The target is the purine repressor.

Target sequence: METINILDYIRVGHDNSITRAELSDLTGIDDRTIRDMIHYARRDIPILNMQDGRGYFIPDMNILEERMMLMKYIRQEESRLKSIGWALKTARRTAKNCNMEVDNELEPKRERRRKRISKSA

Starting binder: SEEELVSEYKYYLIFAAIVRRNDGGDVPDNELATKLISRSQLLEAVARYLPDRLKDVGVKEEEISLQQFVDTMMALQ

The predicted pose of the binder on its target:
């Protein structure tokens, strides 16, 4: 069958929002696949959801309110990235401290176990 | 342009702050477009953020919408 581009169904404008259920009904594609398609489409074009039950839309850049919805989304995503960065910094510090403890673990070397690691993937 | 979007967002946030001060509390973002500020509050914002342009304000309406506020500030900057 033909490859479906979800962007043919997601419309411009908050008033023209479409839900995942509507997308699934129109395309015959299951909900999980629809979510994945939207996720990847967001790499190329902003797709907003105002969590008001209307679903997904591409912001209409001719409308002030929709430009502000996009700016709010951007600021929220920047804040989320900052929070992720702080958590990652702590996790990396913990892992580094553990490696320093592993040096003191007295693998006499031997180990032990063994190594880690080493190194895989 | 990105510069225009950032400026618009600044003025949008200024309008939101004025509205929230007027209403004494939290006004949801989706209700801001329904709110009005006074002409004197517009002039106060121009005096604070664009002081050299205060003489150039042409708006005569006594009640100022979000759209009118942002358009006015963008035209003056």
């Amino acid at each position: 069958m033909e490859t479906i581009n979800i962007l043919d169904y997601i419309r411009v404008g908050h008033d023209n929002s479409i839900t995942r259920a509507e997308l699934s009904d129109l395309t015959g594609i299951d909900d999980r696949t629809i979510r994945d398609m939207i996720h990847y489409a967001r790499r190329d074009i902003p797709i907003l959801n105002m969590q008001d039950g209307r679903g997904y839309f591409i912001p209409d850049m001719n409308i002030l309110e929709e430009r502000m919805m996009l700016m709010k989304y951007i600021r929220q995503e920047e804040s989320r990235l900052k929070s992720i960065g702080w958590a990652l910094k702590t996790a990396r510090r913990t892992a580094k401290n553990c490696n320093m403890e592993v040096d003191n673990e007295l693998e006499p070397k031997r180990e032990r176990r063994r190594k880690r690691i080493s190194k895989s993937a | 342009s990105e510069e225009e979007l950032v400026s618009e967002y600044k003025y949008y946030l200024i309008f939101a702050a004025i509205v929230r001060r007027n209403d004494g509390g939290d006004v949801p973002d989706n209700e801001l477009a329904t709110k009005l500020i006074s002409r004197s509050q517009l002039l106060e914002a121009v005096a604070r953020y664009l002081p050299d342009r205060l003489k150039d304000v042409g708006v005569k309406e006594e009640e100022i919408s979000l759209q009118q506020f942002v358009d006015t500030m963008m035209a003056l900057q």

All structures and effects on binding described here are computed predictions, not measurements.

## Candidate 1: Position 12

Swapping the binder's Tyr12 to Glu makes predicted binding much weaker. Tyr12 sits in helix 1 and rests against the target's Met68, and with Glu there the binder has no reliable placement. A charged carboxylate is probably a poor substitute for an aromatic ring beside a greasy methionine.

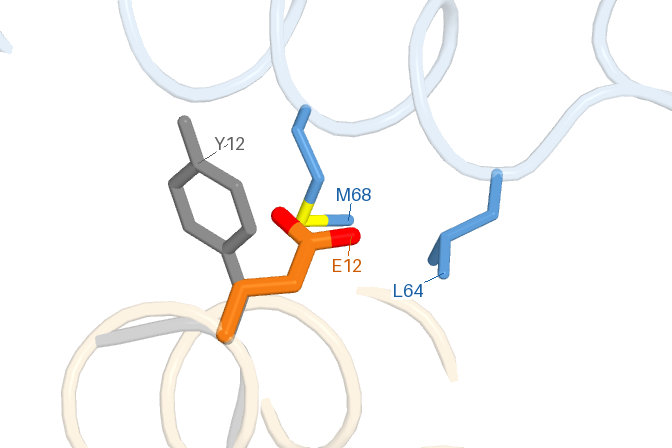
Tyr12 to Glu, overlaid on the earlier pose, with the old side chain in gray, the new one in orange, and target Leu64 and Met68 in blue. Dashes in these pictures mark polar contacts in a single prediction; the discussion ignores those that don't recur across predictions.

## Candidate 2: Positions 5, 9 and 67

Leu5 to Glu, Tyr9 to His and Gln67 to Ser together are expected to hurt badly. In helix 1, Leu5 contacts target Arg67 and Met71, while Tyr9 covers target Met68, Met71 and Arg75. Gln67, in helix 5, meets target Leu64. No convincing complex forms after the swaps, plausibly because charged or smaller side chains cover this surface poorly, though no single swap can be blamed.

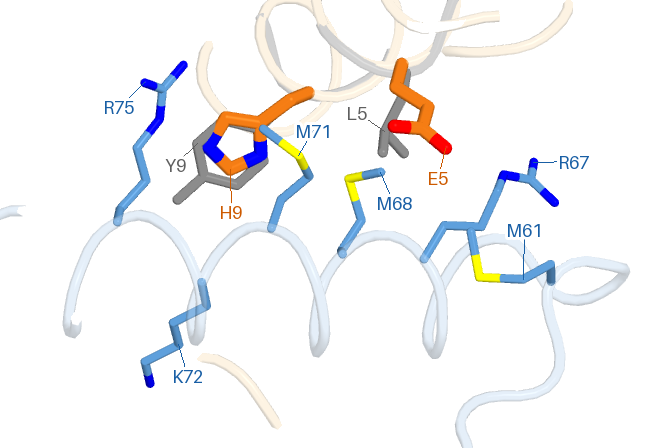
Tyr9 to His and Leu5 to Glu, overlaid on the earlier pose near target Arg67, Met68, Met71 and Arg75.

## Candidate 3: Position 9

With Tyr9 to Trp, predicted binding is far weaker. Tyrosine lies across target Met68, Met71 and Arg75, whereas the tryptophan variant cannot be placed with confidence. Being aromatic is apparently not enough: the double ring may be too bulky, or the hydroxyl may matter.

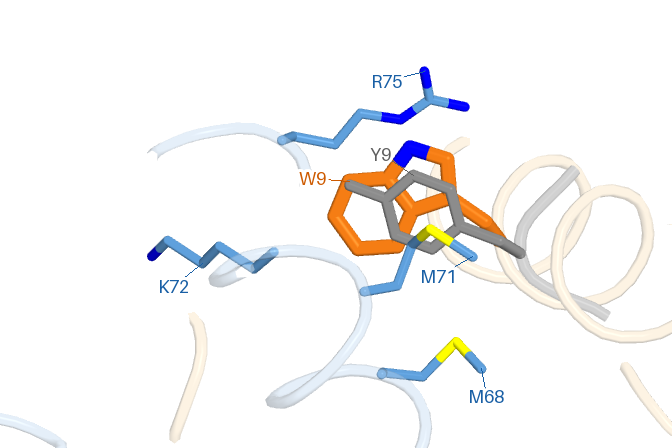
Tyr9 to Trp beside target Met68, Met71, Lys72 and Arg75.

## Candidate 4: Position 29

Changing Asp29 to Asn, in helix 2, is expected to hurt. Aspartate forms a salt bridge with target Lys72, which the similarly sized but neutral asparagine only grazes. The binder's Leu66 gains packing against target Leu64, but that seemingly does not make up for the lost charge pair.

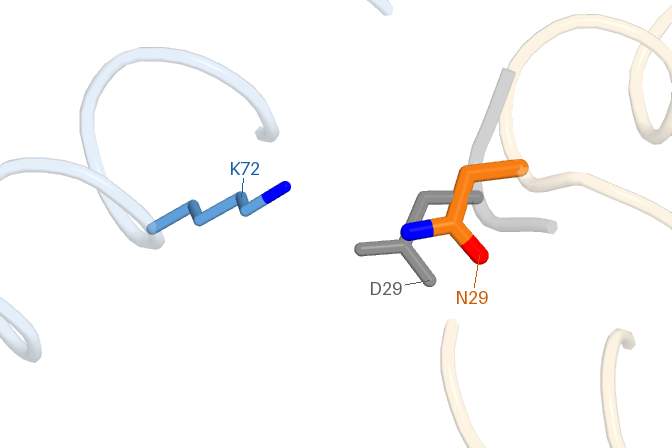
Asp29 to Asn beside target Lys72.

## Candidate 5: Positions 5, 12 and 66

Combining Leu5 to Pro, Tyr12 to Leu and Leu66 to Met leaves predicted binding much weaker. In the template, still the starting design, Leu5 meets target Arg67 and Met71, Tyr12 meets target Met68, and Leu66 skims target Leu64 and Glu65. The variant has no dependable binding mode. Proline's tendency to break helices makes it a suspect, but the other swaps could contribute.

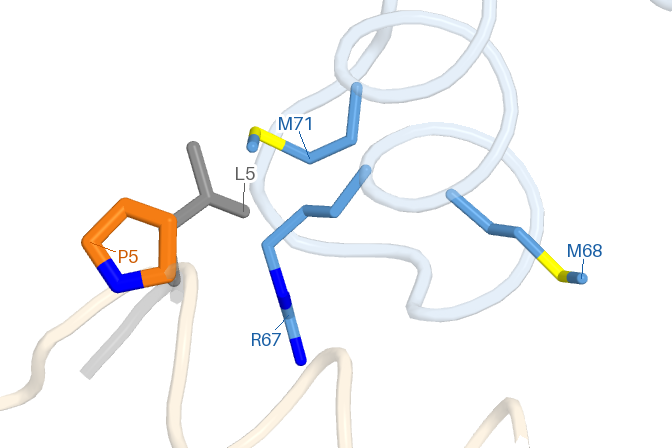
Leu5 to Pro near target Arg67, Met68 and Met71.

## Candidate 6: Position 12

Tyr12 to Phe is expected to help, and this candidate becomes the template. Both rings lean on target Met68, so the contacts alone don't explain the gain. Dropping the hydroxyl may suit the nonpolar methionine, which would also fit the poor showing of Glu here.

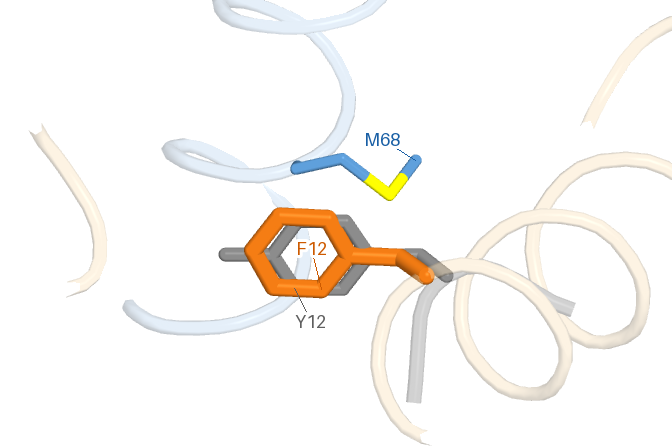
Tyr12 to Phe beside target Met68.

## Candidate 7: Positions 9, 12 and 29

After Tyr9 to Glu, Phe12 to Asp and Asp29 to Gly, predicted binding is far weaker. The swaps remove both rings around target Met68 as well as the salt bridge to target Lys72, and no trustworthy complex remains. Any of these losses could be responsible.

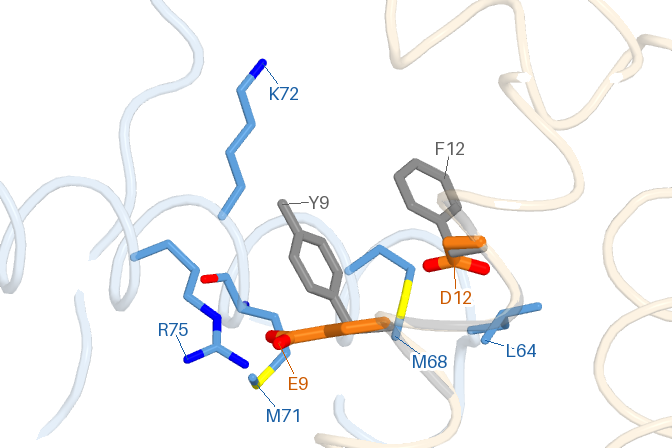
Tyr9 to Glu and Phe12 to Asp, overlaid on the earlier pose near target Met68, Met71, Lys72 and Arg75.

## Candidate 8: Position 66

Leu66 to Gln is expected to hurt a great deal. This helix 5 leucine only brushes target Leu64 and Glu65, yet with glutamine the binder's placement becomes uncertain. Such light contact hardly accounts for the effect, so a hydrophobic residue may be needed here to support the binder's own fold.

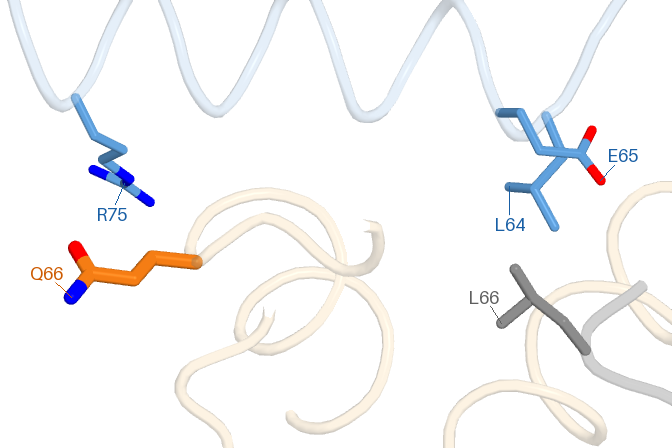
Leu66 to Gln, overlaid on the earlier pose near target Leu64, Glu65 and Arg75.

## Candidate 9: Positions 2, 12 and 23

Glu2 to Tyr, Phe12 back to Tyr and Asp23 to Ala together give stronger predicted binding, and all three helix 1 swaps enter the template. Glu2 has no lasting contact, whereas Tyr2 settles against target Met71. Position 12 stays on target Met68, and position 23 stays off the interface. The added ring on methionine is an appealing explanation, but it is not tested alone.

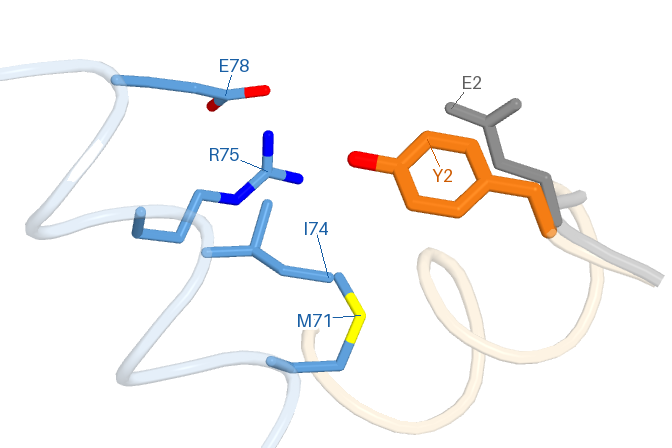
Glu2 to Tyr near target Met71, Ile74, Arg75 and Glu78.

## Candidate 10: Position 68

Swapping the binder's Gln68 to Asp makes predicted binding much weaker. Gln68 has no consistent target partner, so the contacts don't explain why the variant lacks a credible pose. Aspartate is a poor helix former and might unsettle helix 5, which presents Gln67 and Val70 to target Leu64.

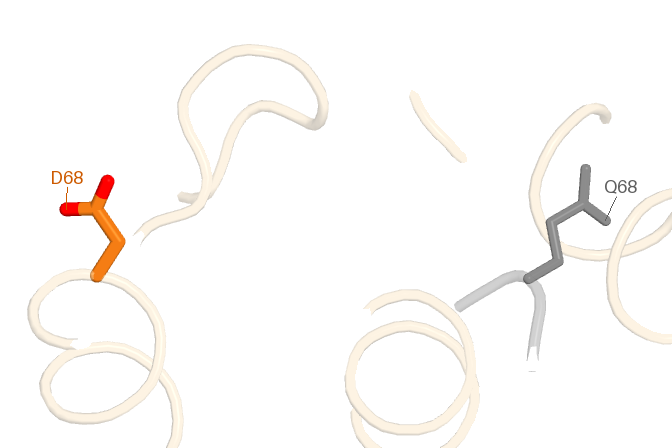
The binder's Gln68 to Asp, overlaid on the earlier pose, with no target residue close enough to draw.

## Candidate 11: Position 49

Tyr49 to Glu, in helix 3, is expected to help and is carried into the template. Neither side chain makes sustained contact with the target. An indirect effect on the binder's charge or conformation is possible, but the contacts offer no explanation.

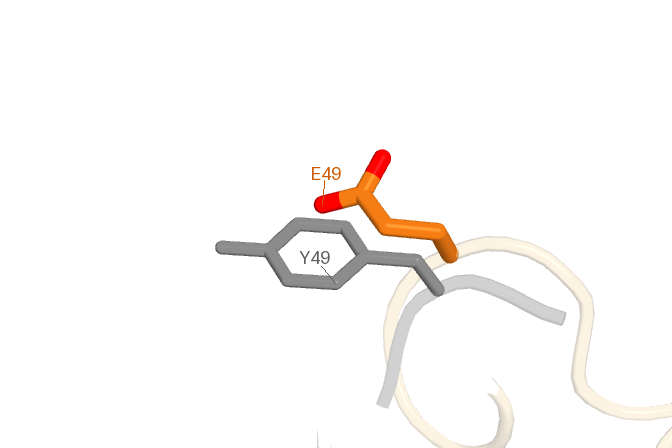
Tyr49 to Glu, with no target residue near enough to show.

## Candidate 12: Positions 5, 8 and 70

With Leu5 to Met, Glu8 to Gly and Val70 to Glu, predicted binding is far weaker. In the current template, Leu5 nestles against target Met61, Arg67 and Met71, Glu8 pairs with target Arg67, and Val70 touches target Leu64. The variant finds no well-defined position. A lost salt bridge, a flexible glycine in a helix and a charge beside leucine are all plausible causes that can't be separated here.

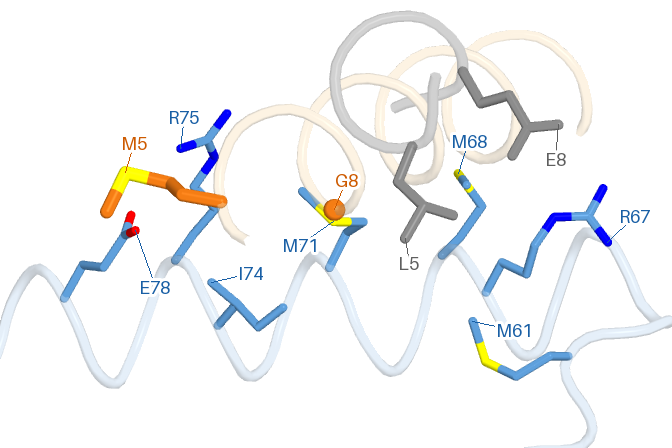
Leu5 to Met and Glu8 to Gly, overlaid on the earlier pose near target Met61, Arg67, Met68 and Met71.

## Candidate 13: Position 66

Changing Leu66 to His is expected to hurt severely. Leucine's glancing contact with target Leu64 and Glu65 gives way to a complex too uncertain to interpret. Histidine and glutamine differ in shape but are both polar, which supports the idea that this position needs hydrophobic character.

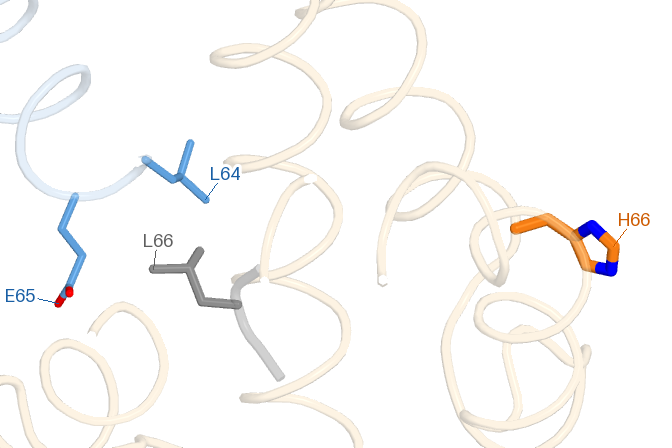
Leu66 to His, overlaid on the earlier pose beside target Leu64 and Glu65.

## Candidate 14: Position 22

Asn22 to Asp leaves predicted binding essentially unchanged, so the template keeps Asn. Neither residue engages the target from this part of helix 1, which probably explains why the added charge matters little.

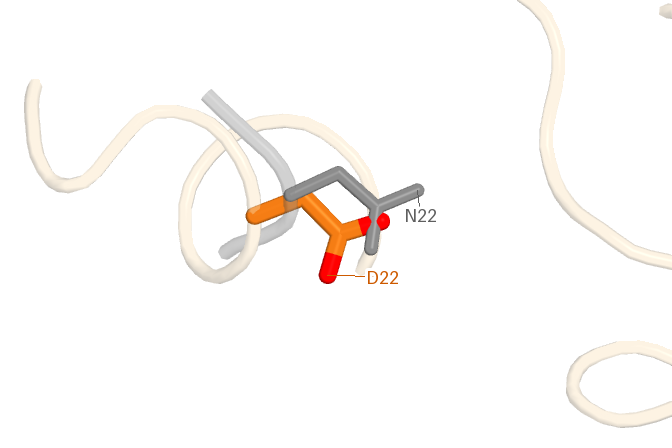
Asn22 to Asp, with no target residue within drawing range.

## Candidate 15: Position 8

Swapping Glu8 to Leu gives much weaker predicted binding. Leucine cannot reproduce the salt bridge to target Arg67, and the binder no longer docks convincingly. Because this swap comes alone, it is better evidence than candidate 12 that the charge pair matters.

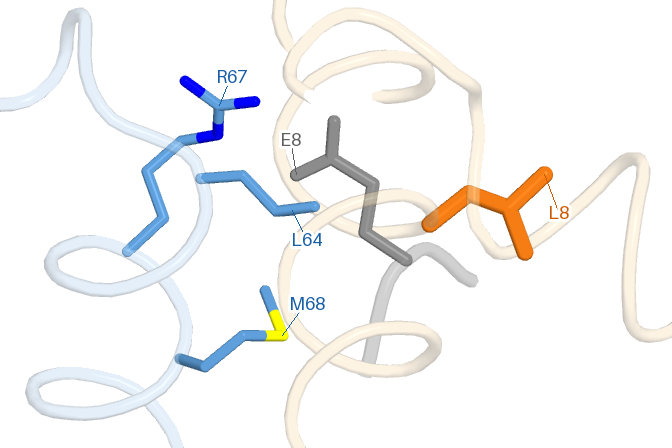
Glu8 to Leu, overlaid on the earlier pose near target Leu64, Arg67 and Met68.

## Candidate 16: Positions 19, 43 and 45

Val19 to Ala, Leu43 to Lys and Ala45 to Ser are jointly expected to hurt greatly. None of the original residues, in helices 1 and 3, holds a target contact, yet the variant has no reliable pose. Each swap reduces hydrophobic character, so disturbed packing within the binder is a reasonable guess.

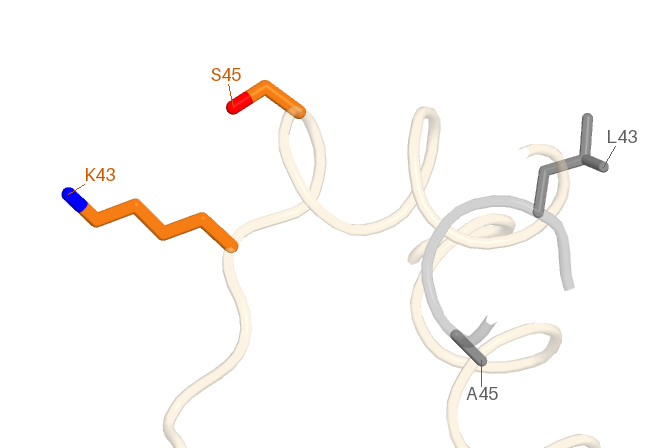
Leu43 to Lys and Ala45 to Ser, overlaid on the earlier pose, with no target residue close enough to appear.

## Candidate 17: Positions 2, 5 and 33

For Tyr2 to Leu, Leu5 to Val and Ala33 to Phe, predicted binding is much weaker. Position 2 lets go of target Met71, and the shorter Val5 keeps target Arg67 and Met71 but misses Met61. The binder's Tyr9 also loses its contact with target Lys72. In helix 2, Phe33 keeps alanine's contact with target Glu65 and adds Leu64. Thinner packing along helix 1 may outweigh that addition, or the large ring may itself shift the fit.

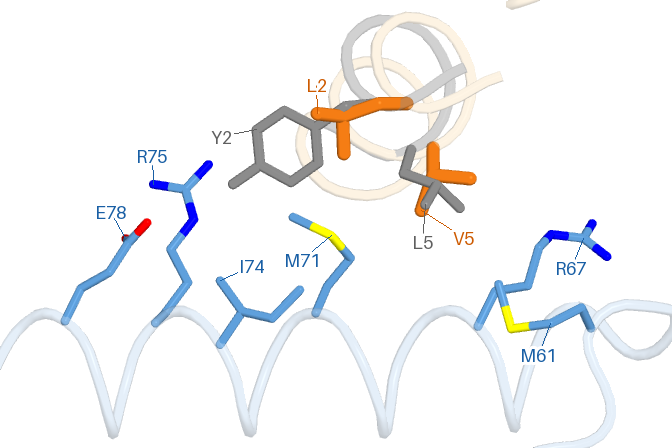
Leu5 to Val and Tyr2 to Leu near target Met61, Arg67, Met71 and Arg75.

## The overall best design

Candidate 11 ranks highest, with far stronger predicted binding than the start. It differs from the starting binder by Glu2 to Tyr, Asp23 to Ala and Tyr49 to Glu, and its interface is modelled with confidence.

Final sequence: SYEELVSEYKYYLIFAAIVRRNAGGDVPDNELATKLISRSQLLEAVARELPDRLKDVGVKEEEISLQQFVDTMMALQ

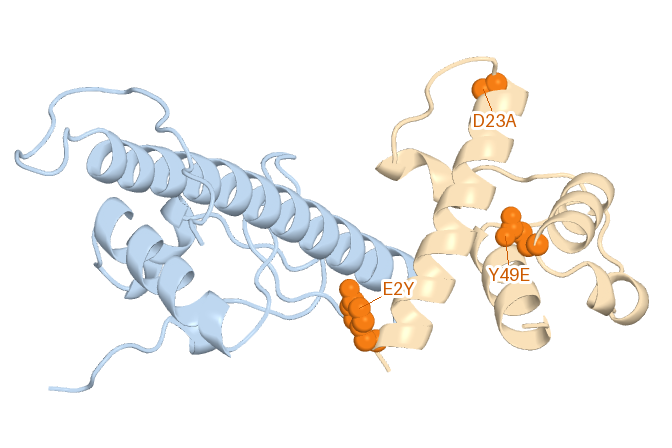
The whole final complex, with the target in pale blue, the binder in pale orange and the side chains that differ from the start as orange spheres.

## What this target wants from a binder

The predictions favor nonpolar and aromatic cover for the target's methionines, supplied by helix 1 of the binder. Leu5 reaches target Met61 and Met71, Tyr9 spans target Met68 and Met71, and Tyr2 adds a contact on Met71. Position 12 does well with a ring against target Met68. Phe beats Tyr in the one direct comparison, though it is untested in the final design.

Around that patch, the predictions favor acidic side chains facing the target's basic ones: Glu8 for target Arg67 and Asp29 for target Lys72. The binder's Ala33 rests on target Glu65, and its Gln67 and Val70 on target Leu64. These three are changed only in combinations, so their individual preferences are less certain.

The predictions argue against neutralizing either salt bridge, enlarging Tyr9 to Trp, or putting acids against the methionines. Binder residues with little or no target contact also need care: keep position 66 hydrophobic, avoid Asp at 68, and be wary of stripping hydrophobic side chains that may hold the helices together.